The target is the Cyn operon transcriptional activator from Pseudomonadota, possibly a single domain of it.

Target sequence: MERLKRMSVFAKVVELGSFTAAARQLQMSVSSISQTVAKLEDDLQVKLLNRSTRSLGLTEAGKIYYQGCRRMLYEAPGGA

Starting binder sequence: SPLSEEQLERYVNATYDIIKAKIKQFKKLLAIAKKLIRKIFGGSEDEEEIEAMIEEAAEIIAKILMKSMPKDVDAVLSQ

Modelled complex:
């Protein structure tokens, strides 16, 4: 279930557009959120997020991962 | 939805494996697209136009790869 947690953390960061907001909502430290995302990017061998300025953006690989997360979290089999 | 914990774990793992495979394919296809774009347009367009073409190619590649996601997950789960 570790993968489900990582997918959920990433999805929340994307949906809120903020590591700080996601950390607050998930009752985790910002450091834990950042480590979760970094570990995910290392496992996938690709950057999922751009943090080049003051805004948080998805890379195209990040969009692929996020779409998979949404299908798993919101479109689970048997949900219809 | 009444998925067992075991069924949910299988679904999550299958989804992750497919996402990982799609990202690997994305990286490979994008590398090929970058080479072709630069070969065809590198002498006639400035760098900003080349990067815009690459970004558009990346969007198209990602859309194509994700189109089969439900079928690919089902195939893994049926193994």
């Amino acid at each position: 279930m570790e993968r489900l947690k990582r997918m959920s953390v990433f999805a929340k960061v994307v949906e809120l557009g903020s590591f700080t907001a996601a950390a607050r909502q998930l009752q985790m430290s910002v450091s834990s959120i950042s480590q979760t995302v970094a570990k995910l990017e290392d496992d996938l061998q690709v950057k999922l997020l751009n943090r080049s300025t003051r805004s948080l953006g998805l890379t195209e690989a990040g969009k692929i991962y996020y779409q998979g997360c949404r299908r798993m979290l919101y479109e689970a089999p048997g949900g219809a | 939805s009444p998925l067992s914990e075991e069924q949910l774990e299988r679904y999550v793992n299958a989804t992750y494996d497919i996402i990982k495979a799609k990202i690997k394919q994305f990286k490979k296809l994008l590398a090929i697209a970058k080479k072709l774009i630069r070969k065809i347009f590198g002498g006639s367009e400035d760098e900003e136009e080349i990067e815009a073409m690459i970004e558009e190619a990346a969007e198209i590649i990602a859309k194509i790869l994700m189109k089969s996601m439900p079928k690919d997950v089902d195939a893994v789960l049926s193994q």

All structures and binding outcomes here are computed predictions, and none has been measured.

## Mutant 1: N13T

If N13T is made, binding is predicted to be comparable. Asn13, on the binder's first helix, hydrogen-bonds to the target's Arg3, while threonine only grazes it. That bond appears dispensable, and the starting design remains the template.

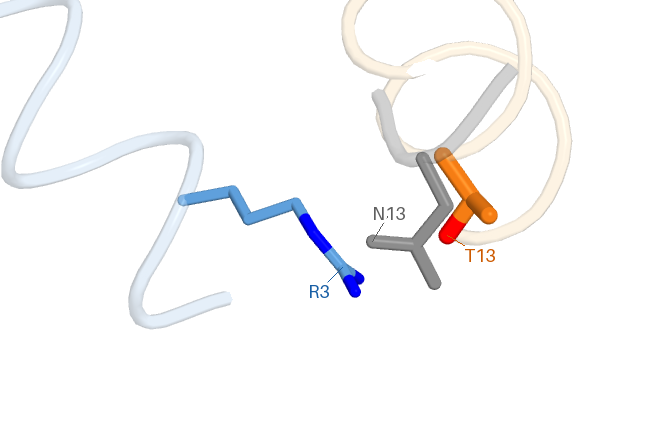
N13T beside the target's Arg3, with the old side chain in gray, the new one in orange and target residues in blue. The close-ups each come from a single predicted structure, whose polar contacts are dashed; the description keeps to bonds found in a majority of the models.

## Mutant 2: E55Q+L77F

The prediction for E55Q+L77F is that binding goes up. Neither of these second-helix positions has a steady target contact beforehand. Gln55 now hydrogen-bonds to the target's Glu60, plausibly because an amide can donate a bond where a carboxylate would be repelled. Phe77 reaches the target's Pro77, a good partner for an aromatic ring. Either could be responsible, and both enter the template.

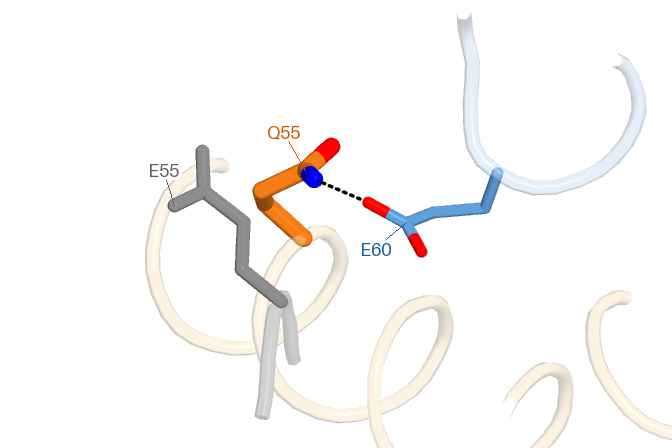
E55Q with the target's Glu60.

## Mutant 3: L3M+E59A

Against the template, L3M+E59A is predicted to leave binding about unchanged. Leucine and methionine at binder loop position 3 both just brush the target's Pro77. Ala59 removes a negative charge near the target's Glu60 but also gives up packing against it, so the effects may cancel. Neither mutation is kept.

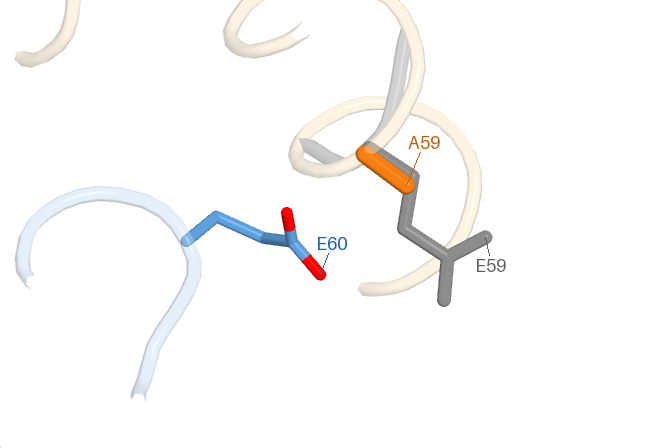
E59A with the target's Glu60.

## Mutant 4: K27P+L65K

With K27P+L65K, binding is expected to be far poorer. The binder's Lys27 hydrogen-bonds to the target backbone at Leu44 and Gln45 and rests on Val46. Proline does none of this and may distort the first helix. Lys65 loses leucine's faint contact with the target's Ile64, and the bond from binder Gln55 to target Glu60 also goes. Proline is the likelier cause, though it is not tested alone. The template stands.

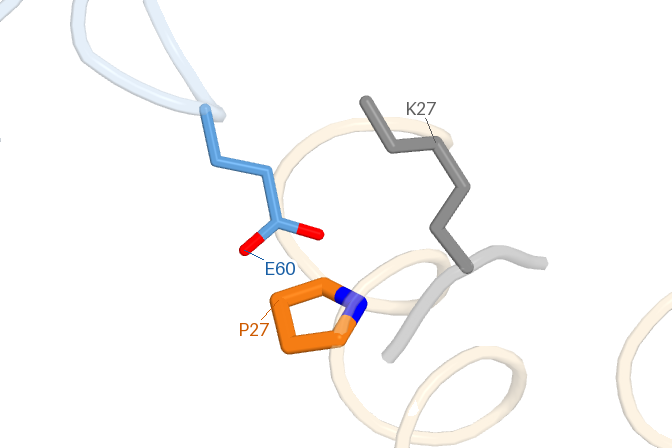
K27P with the target's Glu60, the old binder overlaid on the new pose.

## Mutant 5: E59D+M66G

The computed call for E59D+M66G is that binding is down. Met66, on the binder's second helix, lies against the target's Lys63, Ile64 and Gln67, whereas glycine scarcely reaches Gln67 and tends to destabilize helices. Asp59 keeps the repulsive charge near the target's Glu60 without the packing. Losing methionine probably matters more, and both mutations are dropped.

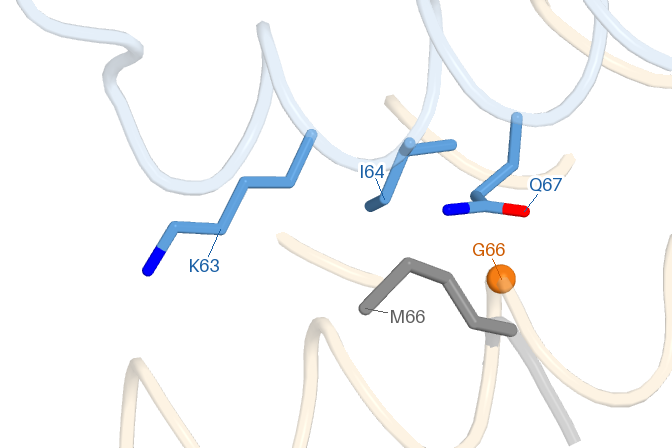
M66G with the target's Lys63, Ile64 and Gln67.

## Mutant 6: D74V

Relative to the template, D74V is predicted to bind about as well. The binder's Asp74 forms a salt bridge with the target's Arg71, which valine trades for a glancing contact with Gly78. The bridge seems to add little, perhaps because water competes for it. Asp74 stays.

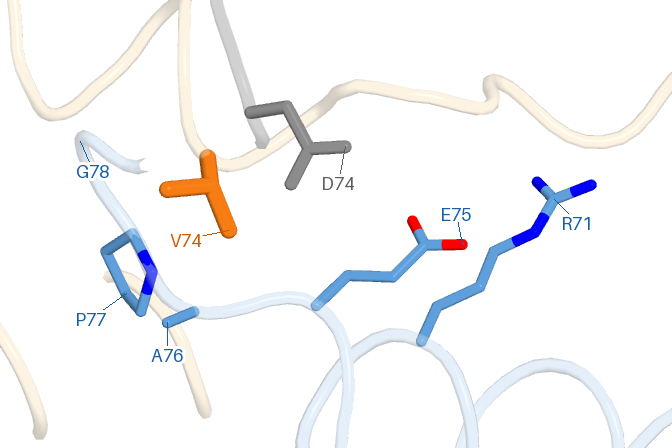
D74V with the target's Arg71 and Glu75 through Gly78.

## Mutant 7: I40K

If I40K is made, predicted binding is better. Neither residue at this first-helix position steadily touches the target. Elsewhere, the binder's Leu3, Val12 and Thr15 gain packing on the target's Pro77, Met1 and Gly68, respectively, while other contacts lapse, including the bond from binder Tyr16 to target Asp43. These shifts do not clearly explain the gain, which may come through the binder's own fold. Lys40 joins the template.

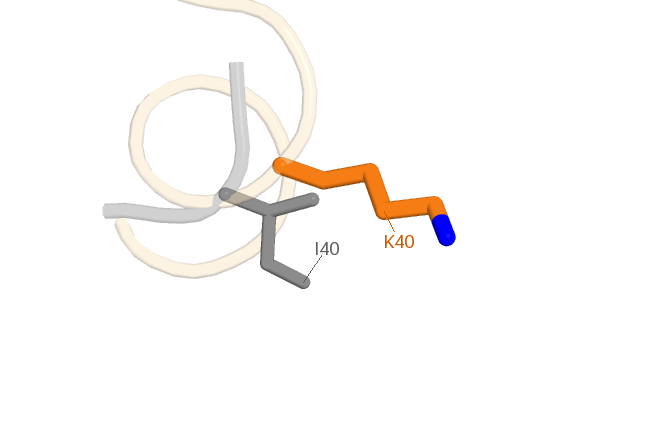
I40K, with no target residue near enough to be drawn.

## Mutant 8: L3Y+F77I

For L3Y+F77I, the prediction is that binding goes down. In the template, the binder's Leu3 and Phe77 both touch the target's Pro77. Tyr3 contacts the target's Ala76 instead, and Ile77 makes no steady contact, perhaps because it lacks the reach. The loss of packing on this target loop may explain the decline. Neither is kept.

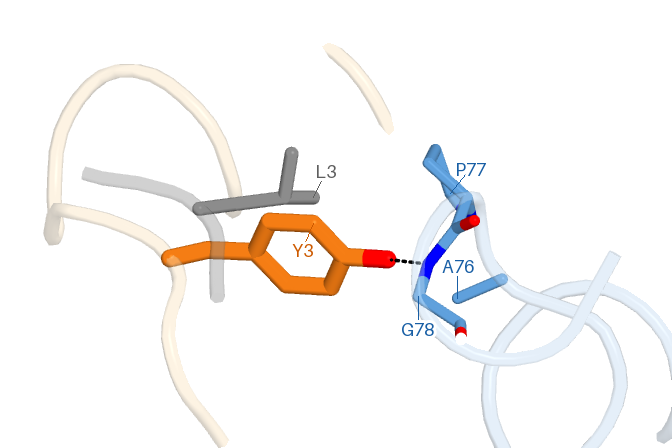
L3Y with the target's Ala76, Pro77 and Gly78.

## Mutant 9: A58I+L65F

Against the template, A58I+L65F is predicted to make a poorer binder. Ile58 meets the target's Glu60 as alanine does, and Phe65 packs on the target's Ile64, which leucine only skims. However, the binder's first helix loses contacts with the target's Met1, Arg3 and Pro77. Extra bulk on the second helix may shift how the binder sits. The template is retained.

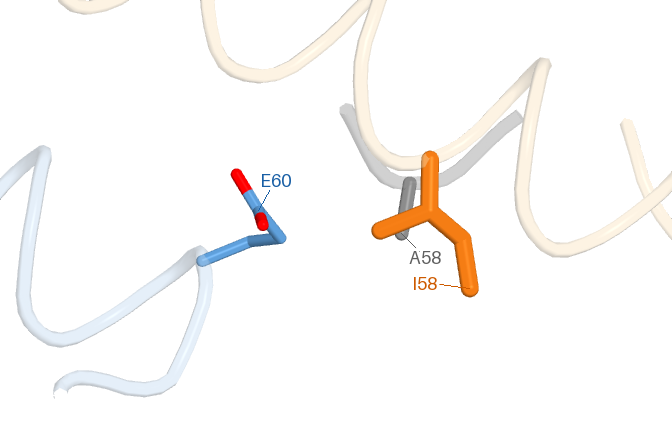
A58I with the target's Glu60.

## Mutant 10: E59N+M66D

With E59N+M66D, binding is likely to be much poorer, according to the prediction. Asn59 removes the like charge near the target's Glu60 and hardly touches it. Asp66 keeps contact with the target's Gln67 but loses Lys63 and Ile64. Since alanine at binder position 59 is tolerated in mutant 3, the likelier problem is a short, charged group replacing methionine beside a hydrophobic surface. Both are discarded.

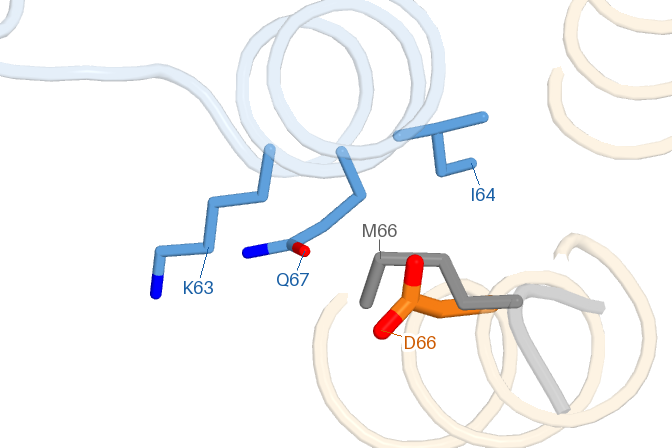
M66D with the target's Lys63, Ile64 and Gln67.

## Mutant 11: Y11N+P70D

The modelled call for Y11N+P70D is that binding is flat. The binder's Tyr11 covers the target's Met72 and Pro77, while asparagine only brushes Met72. On the second helix, Pro70 simply leans on the target's Arg71, but Asp70 adds a salt bridge and a backbone hydrogen bond there, plus a hydrogen bond to Gln67. Polar gains may offset lost aromatic packing. The template does not change.

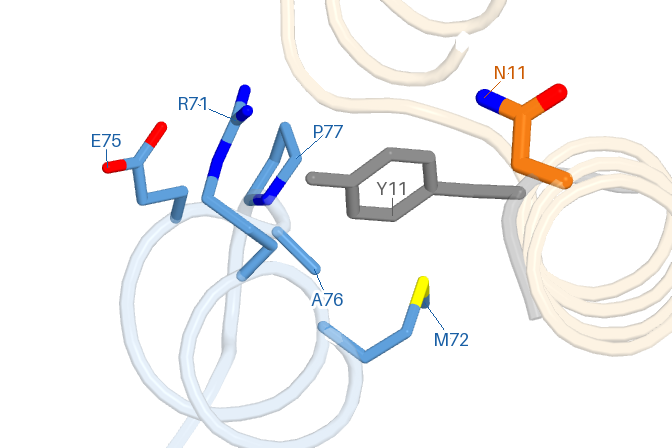
Y11N with the target's Arg71, Met72, Glu75, Ala76 and Pro77.

## Mutant 12: V12E+I23F

Compared with the template, V12E+I23F is predicted to bind far worse. The binder's Val12 sits among the target's Met1, Arg3, Leu4 and Met72, and its Ile23 among Leu44, Val46, Ile64 and Tyr65. The mutant cannot be placed reliably on the target, so its contacts are unknown. Burying a charge in the first patch or crowding the second could each be to blame. Neither mutation is kept.

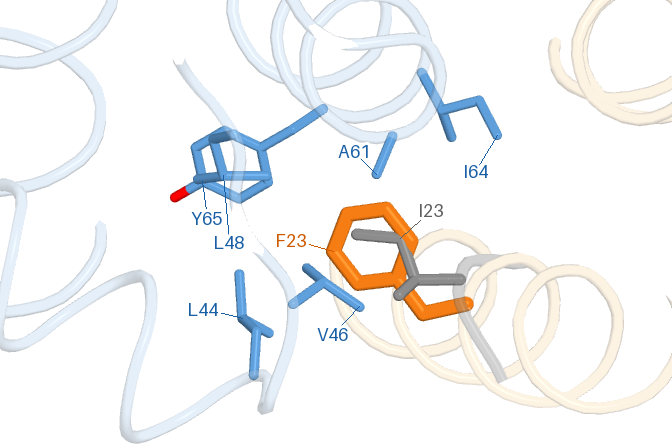
I23F with the target's Leu44, Val46, Leu48, Ala61, Ile64 and Tyr65.

## Mutant 13: Y16L+M66G

If Y16L+M66G is made, binding is expected to be far poorer. Like tyrosine, the binder's Leu16 packs on the target's Arg3, and it adds Met7, but it has no ring or hydroxyl. Gly66 again loses the target's Lys63 and Ile64. The drop exceeds that of mutant 5, hinting that Tyr16 matters too, although the template and accompanying mutation differ. Both are dropped.

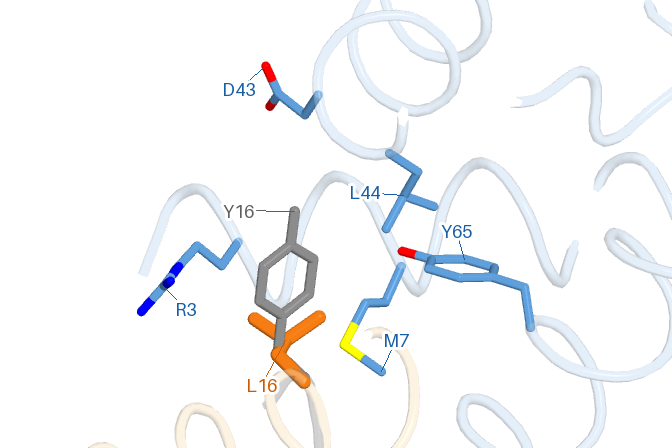
Y16L with the target's Arg3, Met7, Asp43, Leu44 and Tyr65.

## Mutant 14: P70D+V73I

The prediction for P70D+V73I is that binding is up. The binder's Asp70 again replaces simple packing with a salt bridge and backbone hydrogen bond to the target's Arg71 and a hydrogen bond to Gln67. Ile73 packs on Arg71, which valine does not steadily reach. Arginine suits this pairing, having a charged tip and a nonpolar stem. Tyr11 is also intact here, unlike in mutant 11. Neither mutation is isolated, and both enter the template.

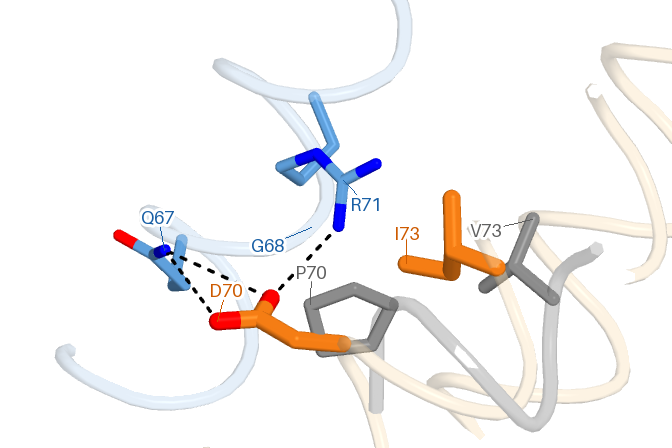
P70D+V73I with the target's Gln67, Gly68 and Arg71.

## Mutant 15: L3F

Against the template, L3F is predicted to leave binding about the same. In the binder's loop, phenylalanine touches the target's Pro77 and Gly78 just as leucine does, so the ring seems to add nothing. Leu3 stays.

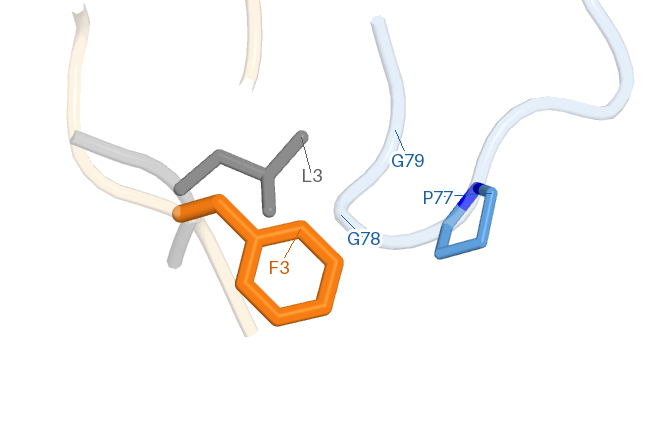
L3F with the target's Pro77, Gly78 and Gly79.

## Mutant 16: Y16H+I23T

With Y16H+I23T, predicted binding is poorer. The binder's Tyr16 now spans the target's Arg3, Met7, Leu44 and Tyr65 and hydrogen-bonds to Asp43, but histidine keeps only Arg3. Thr23 holds the target's Leu44 and loses Val46 and Ile64. Both replacements are smaller and more polar, and probably leave hydrophobic surface uncovered. The template stands.

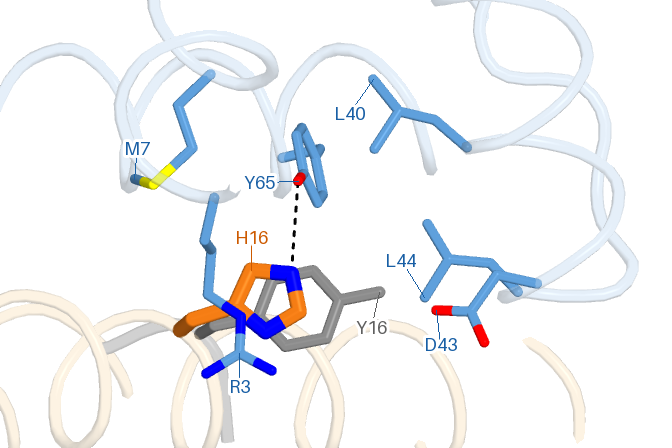
Y16H with the target's Arg3, Met7, Leu40, Asp43, Leu44 and Tyr65.

## Mutant 17: V12A+F77L

The computed call for V12A+F77L is that binding is flat. The binder's Ala12 keeps the target's Arg3, Leu4 and Met72, losing Met1. Leu77 keeps the target's Arg71, Glu75 and Ala76, but loses phenylalanine's contacts with Met72 and Pro77. New hydrogen bonds from the binder's Glu9 to the target backbone at Met1 and Glu2 may compensate. Neither mutation is kept.

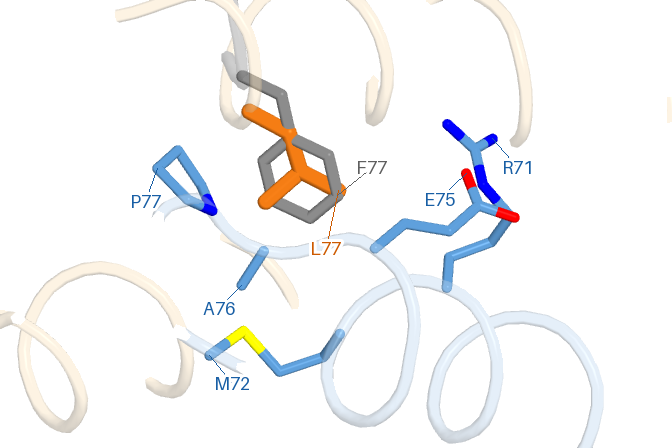
F77L with the target's Arg71, Met72, Glu75, Ala76 and Pro77.

## Mutant 18: L3I+N13V

Relative to the template, L3I+N13V is predicted to bind about equally well. The binder's Ile3 keeps the target's Gly78 but loses Pro77, and Val13 gives up the hydrogen bond to the target's Arg3. Both positions again look tolerant, and the template is unchanged.

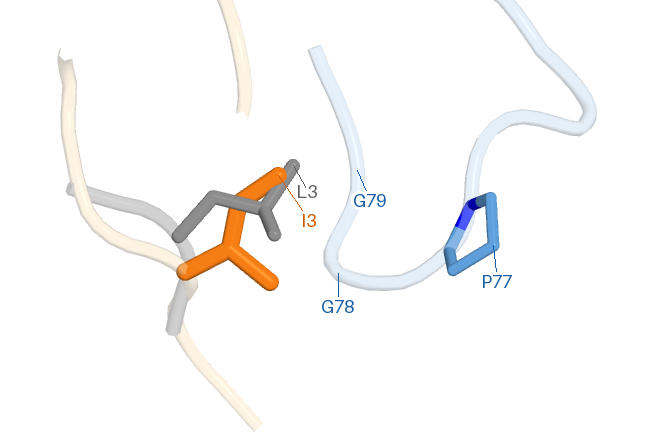
L3I with the target's Pro77, Gly78 and Gly79.

## The resulting design

The best design is mutant 14, carrying I40K+E55Q+P70D+V73I+L77F. It is predicted to bind far better than the start, with a confidently modelled interface.

Final sequence: SPLSEEQLERYVNATYDIIKAKIKQFKKLLAIAKKLIRKKFGGSEDEEEIEAMIQEAAEIIAKILMKSMDKDIDAVFSQ

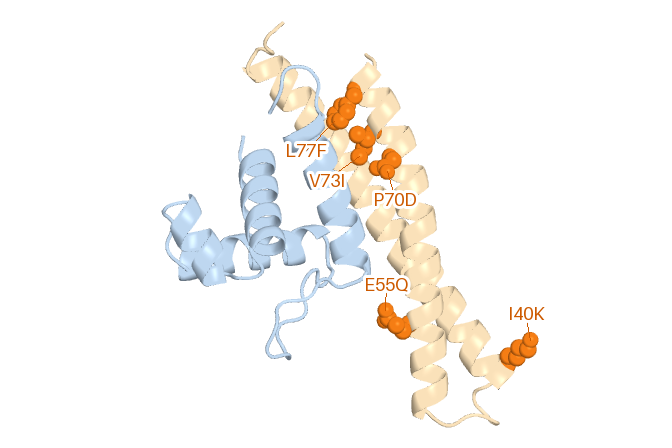
The whole final complex, with the target in pale blue, the binder in pale orange and side chains that differ from the start as orange spheres.

## What this target wants

The predictions favor a hydrophobic core built from both binder helices, although most of the evidence comes from paired mutations. On the first helix, they favor a small nonpolar residue at 12 against the target's Leu4 and Met72, tyrosine at 16 reaching Tyr65 and Asp43, and isoleucine at 23 against Leu44, Val46 and Ile64. The binder's Tyr11 covers the target's Met72 and Pro77, and its Lys27 bonds to the target backbone at Leu44 and Gln45.

On the second helix, the predictions favor methionine at 66 over the target's Ile64, glutamine at 55 beside Glu60, and aspartate at 70 with isoleucine at 73 around Arg71. Position 77 suits phenylalanine, though leucine is tolerated alongside Ala12. Away from the interface, lysine is favored over isoleucine at 40. Binder positions 3, 13, 59 and 74 accept some substitutions with little predicted effect.

The predictions argue against glycine or aspartate at binder position 66 and proline at 27. They also disfavor the tested pairs that replace Tyr16 or Ile23, put a charge at 12, or add bulk at 58 and 65.